The target was a glutathione peroxidase from the asterids, a group of flowering plants, and the binder was a nanobody. All statements about binding were drawn from computed structures, and neither structures nor outcomes were measured.

Target sequence: MGATSSVSEKSVHEFTVKDCKNKDVDLSIYKGKVLLIVNVASKCGFTNANYTELTELYNRLKGQDFEILAFPCNQFLHQEPGTSEDTQNFVCERFRAEYPVFQKVRVNGQTAAPLYKFLKANSKSPYFGHSIKWNFTKFLVNKNGEVIQRYGTTTLPLAIEEDIKKALED

Starting nanobody, numbered sequentially rather than by an antibody convention: EVQLVESGGGLVQPGGSLRLSCAASDYTLSGSDAGWYRQAPGKGREFVAAITSYGITSYADSVKGRFTISRDNSKNTVYLQMNSLRAEDTAVYYCAAAIMLKGPEMYWGQGTQVTVSS

A model of the two together, with the target as the first chain:
């Protein structure tokens, strides 16, 4: 038996976020699910490729204990200027997305959302605690709410599928 | 090493104009989205304007109609023309750009001071 990690007792399940209609969502509802948490933007050069593959990934894993949590973020040159409802409508209509889109958040700086402070502090790749570098940064979270991997903008969602399947088997 | 260097700041009277420049060294900006942010004393850094690699512009509400962002790829430079300046435009202005390394990263210049005062 390996030593228990000296991680603070927090998991993503300890956080409350706002959905696109500004209603509280306690993330404890995702206990037992593997999560892919992604900061998103509608006006990025990486938007089409990432959203296309997020939808395909969701459809491949539909019915399993897996969910995609999308958080609009306007911090990267204001490439997400609309409301979170605009983002939800855009993604649903253009990319047939069925996964939840939450309220727009800040992911870097002193006013970053508490969830994102947690995700960064608990990421190992490439550097622990490093700021979010661009749109479509992904965090893989296991069924216990622990961060197990971070992926940059150019790691497209289908490239993550095998890691998700492994996390689902745990 | 990639560096973004701002210039063109200074002291100007209310109603005056300044043009800020942001030049990149060791990197060609033509494929990069770029923009300007500003930070007033005691406040957080706030968005001012952005321009995509394809020339699409956006502006903060507080500067629309007064500021114009542009780019000249032959000079590897992004500009911010600031007209009708007000005291509340006083800040350090930072150039920002999406620099492609292993993936896109937001890079910042060191900033240039703009002071609008009588």
């Amino acid at each position: 038996m390996g030593a228990t990690s000296s991680v603070s007792e927090k998991s993503v399940h300890e956080f409350t976020v706002k959905d696109c209609k500004n209603k509280d969502v306690d993330l404890s509802i995702y206990k037992g699910k593997v999560l892919l948490i992604v900061n998103v933007a509608s006006k990025c050069g990486f938007t089409n490729a990432n959203y296309t593959e997020l939808t395909e990934l969701y459809n491949r894993l539909k019915g399993q204990d897996f969910e995609i949590l999308a958080f609009p973020c306007n911090q990267f040159l204001h490439q997400e200027p609309g409301t979170s409802e605009d983002t939800q409508n855009f993604v649903c209509e253009r990319f047939r997305a069925e996964y939840p889109v939450f309220q727009k958040v800040r992911v870097n700086g002193q006013t970053a959302a508490p969830l994102y402070k947690f995700l960064k502090a608990n990421s190992k790749s490439p550097y622990f605690g490093h700021s979010i570098k661009w749109n479509f940064t992904k965090f893989l979270v296991n069924k216990n709410g622990e961060v197990i991997q971070r992926y940059g903008t150019t790691t497209l969602p289908l490239a993550i599928e095998e890691d998700i399947k492994k996390a689902l088997e745990d | 090493e990639v560096q973004l260097v701002e210039s063109g700041g200074g002291l100007v009277q209310p109603g005056g104009s300044l043009r800020l420049s942001c030049a990149a060294s060791d990197y060609t900006l033509s494929g990069s989205d770029a923009g300007w942010y500003r930070q007033a004393p005691g406040k957080g850094r706030e968005f001012v304007a952005a321009i995509t690699s394809y020339g699409i512009t956006s502006y903060a509400d507080s500067v629309k109609g007064r500021f114009t962002i542009s780019r000249d790829n032959s000079k590897n430079t992004v500009y911010l023309q600031m007209n009708s300046l007000r005291a509340e435009d006083t800040a350090v202005y930072y150039c920002a750009a999406a620099i492609m390394l292993k993936g896109p990263e937001m890079y910042w210049g060191q900033g240039t001071q703009v002071t609008v005062s009588s």

The site consisted mostly of target loops, around Lys43–Gly45, Leu77–Gln79, Lys133–Trp134 and Gly152–Thr155, together with the helical Phe46. Initially, the binder's CDR3 lay against Phe46, Trp134 and Thr153 and formed a salt bridge from Glu105 to Lys133. Its framework, CDR1 and CDR2 met the Leu77 loop.

## Candidate 1: position 103

The binder received tyrosine in place of Gly103, in CDR3, and the predicted outcome was a decline in binding. Glycine had only grazed the target's Thr154, and the variant could not be docked with confidence. The ring may have been too bulky. The starting design remained the running best.

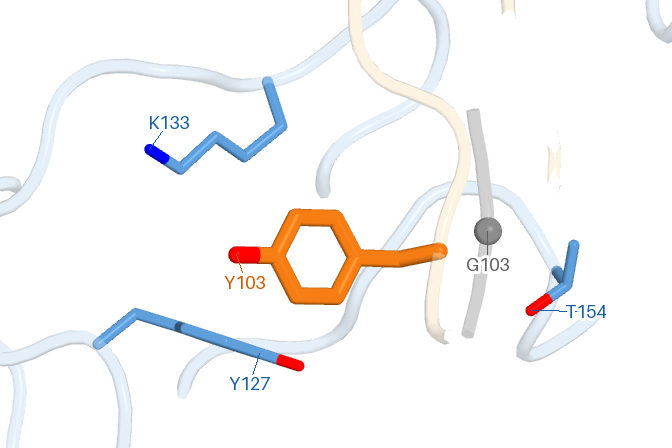
Tyrosine in place of Gly103 near Tyr127, Lys133 and Thr154, with the old side chain gray, the new one orange and target residues blue. Only one of the repeated predictions is pictured each time, with dashes for its possible hydrogen bonds; the text follows the consensus of the predictions, so the two can differ.

## Candidate 2: position 98

With glutamate in place of Ala98, in CDR3, the complex was predicted to bind far less tightly than the running best. Alanine had rested against the target's Trp134, whereas no reliable pose emerged with glutamate. A larger, charged group probably fitted poorly against that aromatic surface.

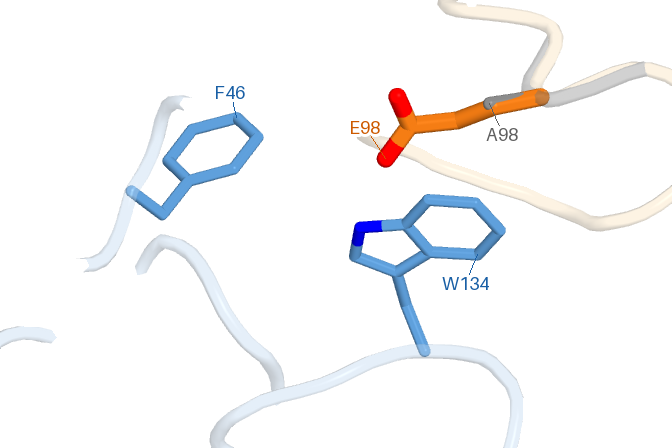
Glutamate in place of Ala98, laid onto the earlier pose, with target Phe46 and Trp134.

## Candidate 3: positions 54 and 103

Predicted affinity went up with glutamine in place of Tyr54, in CDR2, and glutamate in place of Gly103. Tyr54 had lacked a steady contact, and glutamine just reached the target's Gly45. Glu103 packed against Gly152 and Thr154 and hydrogen-bonded to the backbone of Thr153 and Thr154 and to the Thr154 side chain. Elsewhere, the binder's Asp33 gained a bond to the Gly45 backbone, and Met100 met Thr154.

A carboxylate can accept hydrogen bonds from backbone amides and threonine hydroxyls, which may explain why glutamate settled where tyrosine had not. Neither replacement was tested alone, however. Both entered the running best.

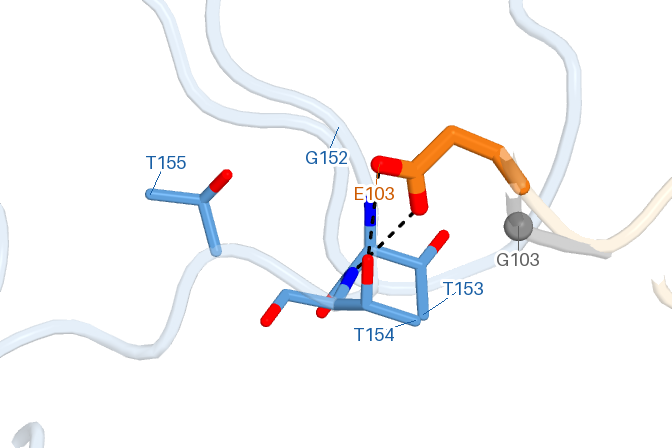
Glutamate in place of Gly103, with target Gly152, Thr153, Thr154 and Thr155.

## Candidate 4: position 104

Here glycine in place of Pro104, in CDR3, lowered predicted binding. Proline had packed against the target's Phe46, Trp134 and Thr153, while glycine merely brushed Lys133 and Trp134. Neighboring Glu103 lost its earlier hydrogen bonds, though it gained a backbone-to-backbone bond with Thr153. Proline probably supplied both a nonpolar surface and the stiffness to position its neighbor.

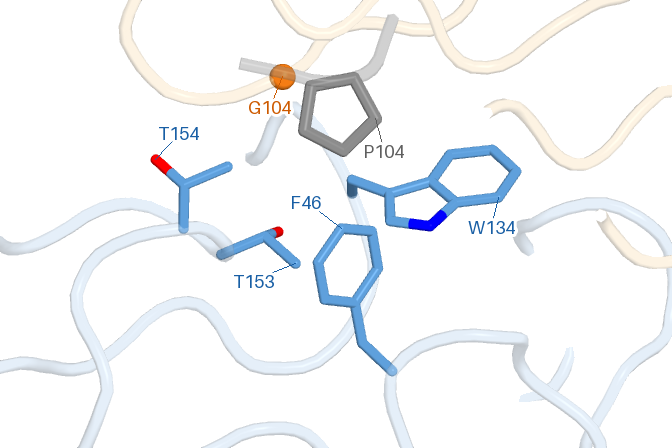
Glycine in place of Pro104, with target Phe46, Trp134, Thr153 and Thr154.

## Candidate 5: position 58

Relative to the running best, asparagine in place of Ser58, in CDR2, made a better predicted binder. Serine had scarcely reached the target's His78. The longer asparagine hydrogen-bonded to that residue's backbone and lay against Lys43 and Pro81. The binder's Thr52 also met Cys44, Gln54 bonded to the Gly45 backbone, and Lys102 bonded to Tyr127. The amide seemed to seat CDR2 more closely, and it was carried forward.

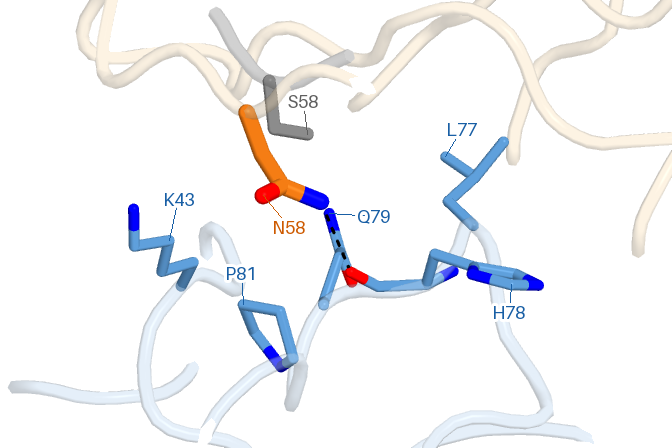
Asparagine in place of Ser58, with target Lys43, Leu77, His78, Gln79 and Pro81.

## Candidate 6: position 56

The next replacement was valine in place of Ile56, in CDR2, and the predicted outcome was essentially no change. The shorter side chain gave up contact with the target's Lys43, and the bond from Lys102 to Tyr127 also disappeared. Neither appeared to matter much. Isoleucine stayed.

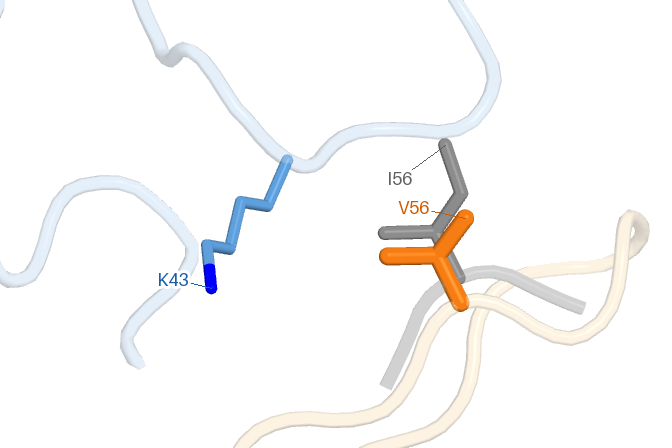
Valine in place of Ile56, with target Lys43.

## Candidate 7: position 104

The complex with lysine in place of Pro104 was predicted to bind much less tightly. Lysine still lay against the target's Phe46 and Trp134 but missed Thr153. The binder also lost contacts from Asn58 to Lys43, Met100 to Phe46 and Lys102 to Tyr127. Like glycine, lysine lacked proline's rigidity, and its charge beside aromatic residues and near Lys133 may have added to the cost.

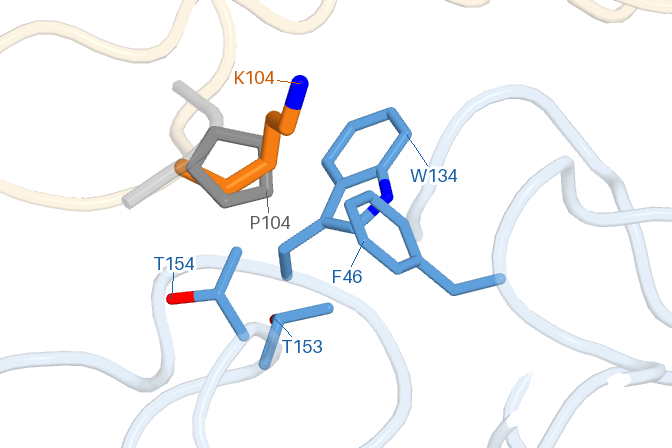
Lysine in place of Pro104, with target Phe46, Trp134, Thr153 and Thr154.

## Candidate 8: position 106

Computed affinity went down with asparagine in place of Met106, in CDR3. Methionine had spanned the target's Leu77 and Trp134, but asparagine reached only Trp134, and Lys102 again let go of Tyr127. A long, nonpolar side chain apparently suited this hydrophobic pair better than a short amide.

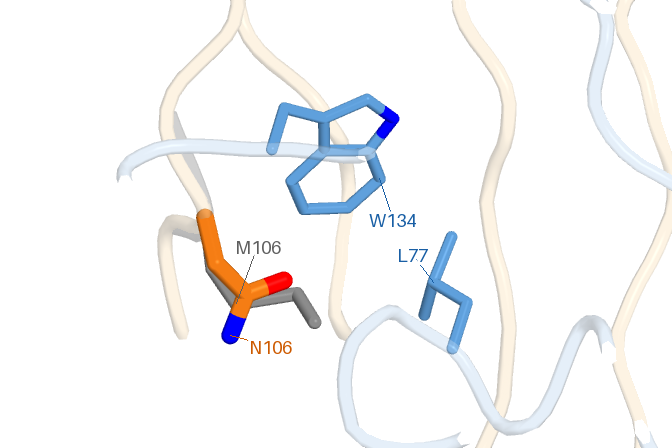
Asparagine in place of Met106, with target Leu77 and Trp134.

## Candidate 9: position 58

Aspartate in place of Asn58 lowered modelled binding. It hydrogen-bonded to the target's His78 but lost the backbone bond and the packing against Lys43 and Pro81. The binder's Asp33 and Gln54 released Gly45, and Thr52 left Cys44. Since the two side chains are similar in size, the likely difference was asparagine's ability to donate a hydrogen bond to a backbone carbonyl.

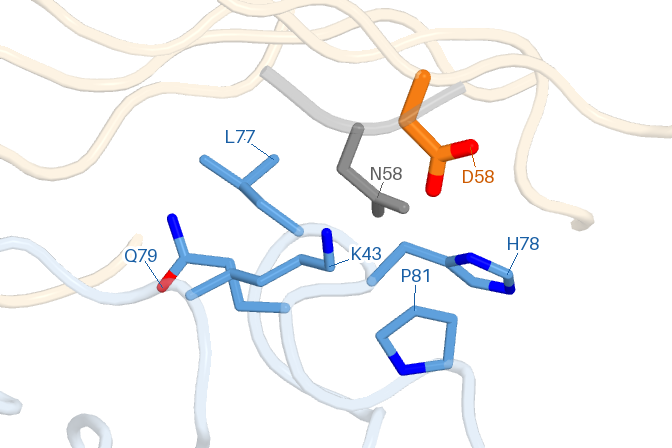
Aspartate in place of Asn58, with target Lys43, Leu77, His78, Gln79 and Pro81.

## Candidate 10: position 102

Serine in place of Lys102, in CDR3, gave a binder predicted to be about equivalent to the running best. The hydrogen bond to the target's Tyr127 gave way to a faint touch on Thr154, suggesting again that this bond contributed little. Lysine was retained.

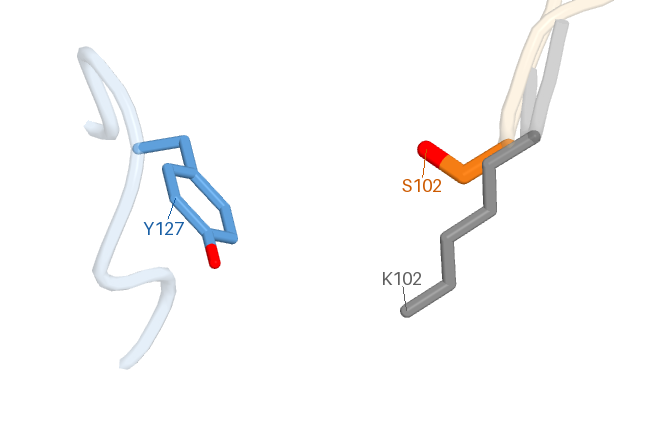
Serine in place of Lys102, with target Tyr127.

## Candidate 11: position 100

The binder received isoleucine in place of Met100, in CDR3, and the predicted outcome was an improvement. Methionine had touched the target's Phe46 and Thr154. Isoleucine kept only Phe46, and the bond from Lys102 to Tyr127 vanished. The contacts did not explain the gain, though a branched, less flexible side chain might cost less to hold in place. Ile100 joined the running best.

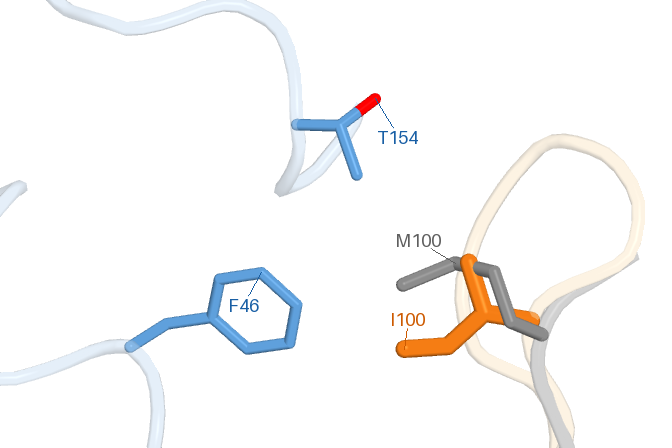
Isoleucine in place of Met100, with target Phe46 and Thr154.

## Candidate 12: positions 34 and 100

With valine in place of Ala34, in CDR1, and methionine in place of Ile100, the complex was expected to bind less tightly. Valine, like alanine, only skimmed the target's Leu77, while methionine kept Phe46 and recovered Thr154. Undoing the previous replacement could have accounted for the decline, so valine's own effect remained uncertain.

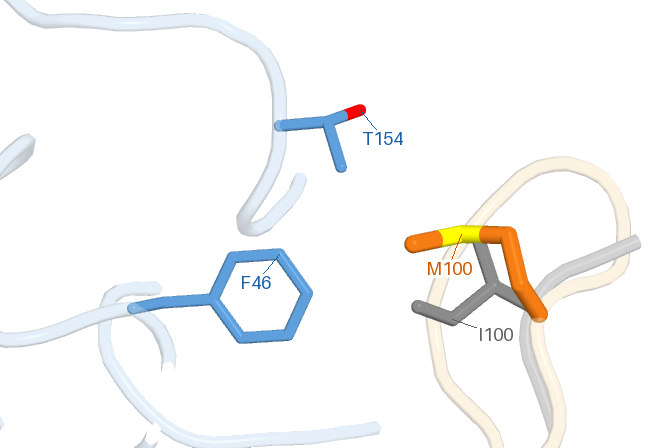
Methionine in place of Ile100, with target Phe46 and Thr154.

## Candidate 13: positions 33 and 35

Predicted affinity fell sharply with asparagine in place of Asp33 and tryptophan in place of Gly35, both in CDR1. Aspartate had hydrogen-bonded to the target's Gln79 and the Gly45 backbone, and glycine had lain just within reach of Leu77. The variant had no dependable pose. Crowding by tryptophan, loss of the carboxylate, or both could have been responsible.

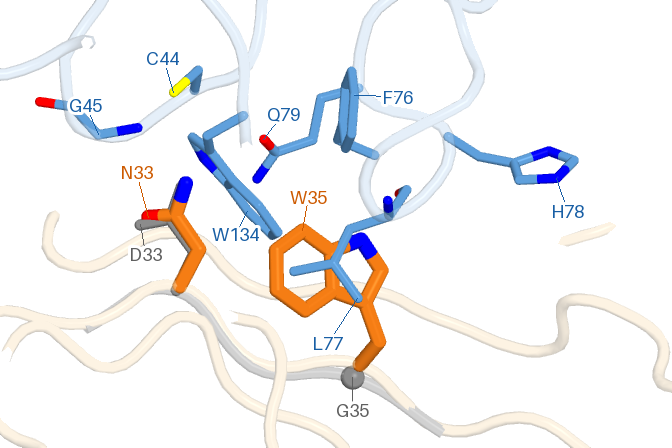
Asparagine in place of Asp33 and tryptophan in place of Gly35, laid onto the earlier pose, with target Gly45, Leu77, Gln79 and nearby residues.

## Candidate 14: position 52

Here asparagine in place of Thr52, in CDR2, raised predicted binding. Threonine had touched only the target's Cys44. Asparagine lay along Lys43, Cys44 and Gly45 and hydrogen-bonded to the Lys43 backbone, while the binder's Ala50 gained contact with Leu77. As at position 58, an amide seemed well matched to exposed loop backbone. Asn52 was carried forward.

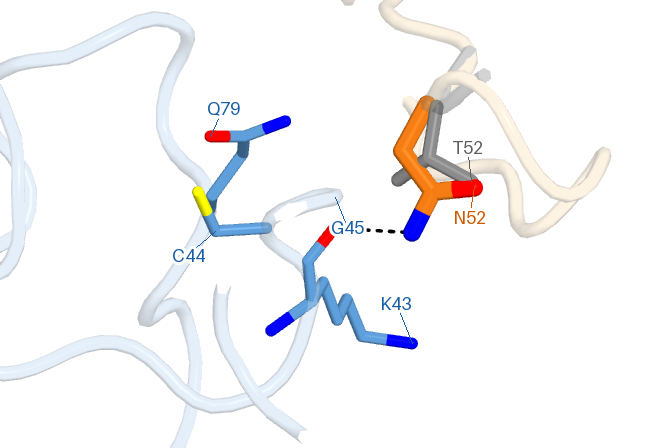
Asparagine in place of Thr52, with target Lys43, Cys44, Gly45 and Gln79.

## Candidate 15: position 96

Glycine in place of Ala96, in CDR3, made a roughly equivalent binder in the predictions. Alanine's marginal contact with the target's Leu77 disappeared, as did that residue's packing with the binder's Tyr37, while Asp33 met Trp134. The methyl group seemed dispensable, but the running best kept it.

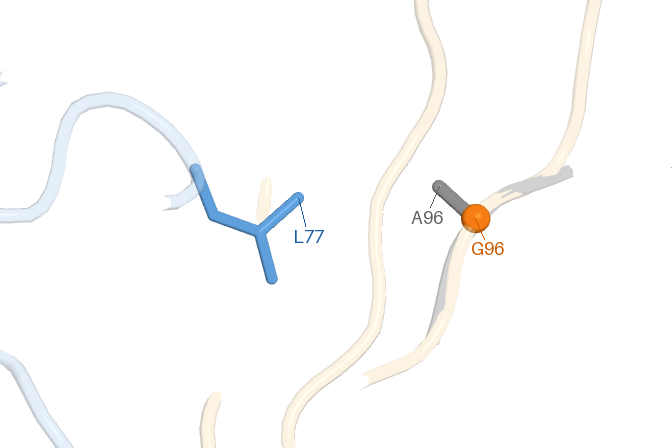
Glycine in place of Ala96, with target Leu77.

## Candidate 16: position 33

The binder received arginine in place of Asp33, and the predicted outcome was a steep decline. Arginine packed against the target's Leu77 and Gln79 and bonded to the Leu77 backbone, but aspartate's bonds to Gly45 and Gln79 were gone. Although the binder's Met106 gained Phe76, Phe47 and Ala50 lost Leu77, and Asn52 lost its bond to Lys43. The long, positive side chain probably displaced its neighbors.

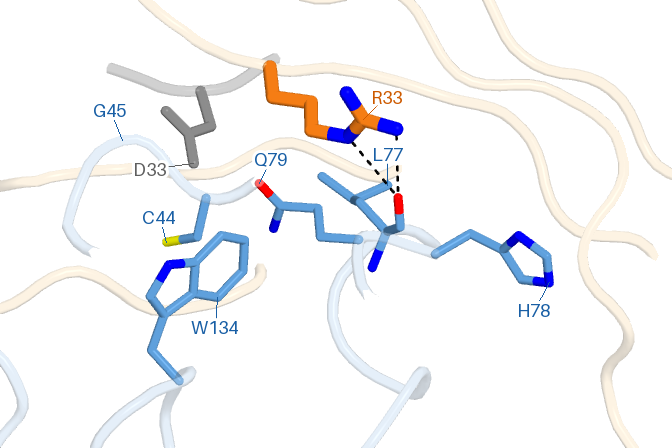
Arginine in place of Asp33, with target Cys44, Gly45, Leu77, His78, Gln79 and Trp134.

## What the target wanted

Candidate 14 was the best overall, carrying Asn52, Gln54, Asn58, Ile100 and Glu103. It was predicted to bind far better than the starting design, with a confidently modelled interface.

Final sequence: EVQLVESGGGLVQPGGSLRLSCAASDYTLSGSDAGWYRQAPGKGREFVAAINSQGITNYADSVKGRFTISRDNSKNTVYLQMNSLRAEDTAVYYCAAAIILKEPEMYWGQGTQVTVSS

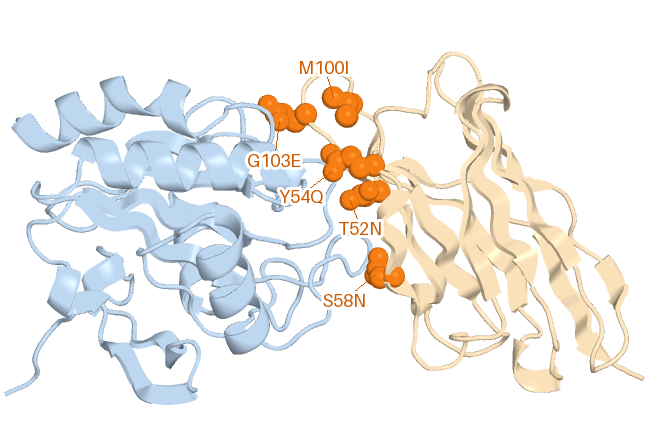
The final complex, with the target pale blue, the binder pale orange and side chains that differ from the start as orange spheres.

The predictions favored nonpolar side chains against the target's Phe46, Leu77 and Trp134: a small Ala98, a branched Ile100, a rigid Pro104 and a long Met106. The binder's Tyr37, Phe47 and Ala50 also covered Leu77, and Glu105 paired with Lys133, though these were never varied.

Along the target's loops, the predictions favored hydrogen-bonding groups: Asp33 toward Gly45 and Gln79, and neutral asparagines at 52 and 58 toward the backbone of Lys43 and His78. Gln54 toward Gly45 and Glu103 toward Thr153 and Thr154 were supported only as a pair. Positions 56, 96 and 102 tolerated the smaller residues tried.

The predictions disfavored charge at 98 or 104, glycine at 104, a short polar residue at 106, aspartate at 58, tyrosine at 103, and arginine at 33, as well as asparagine at 33 combined with tryptophan at 35.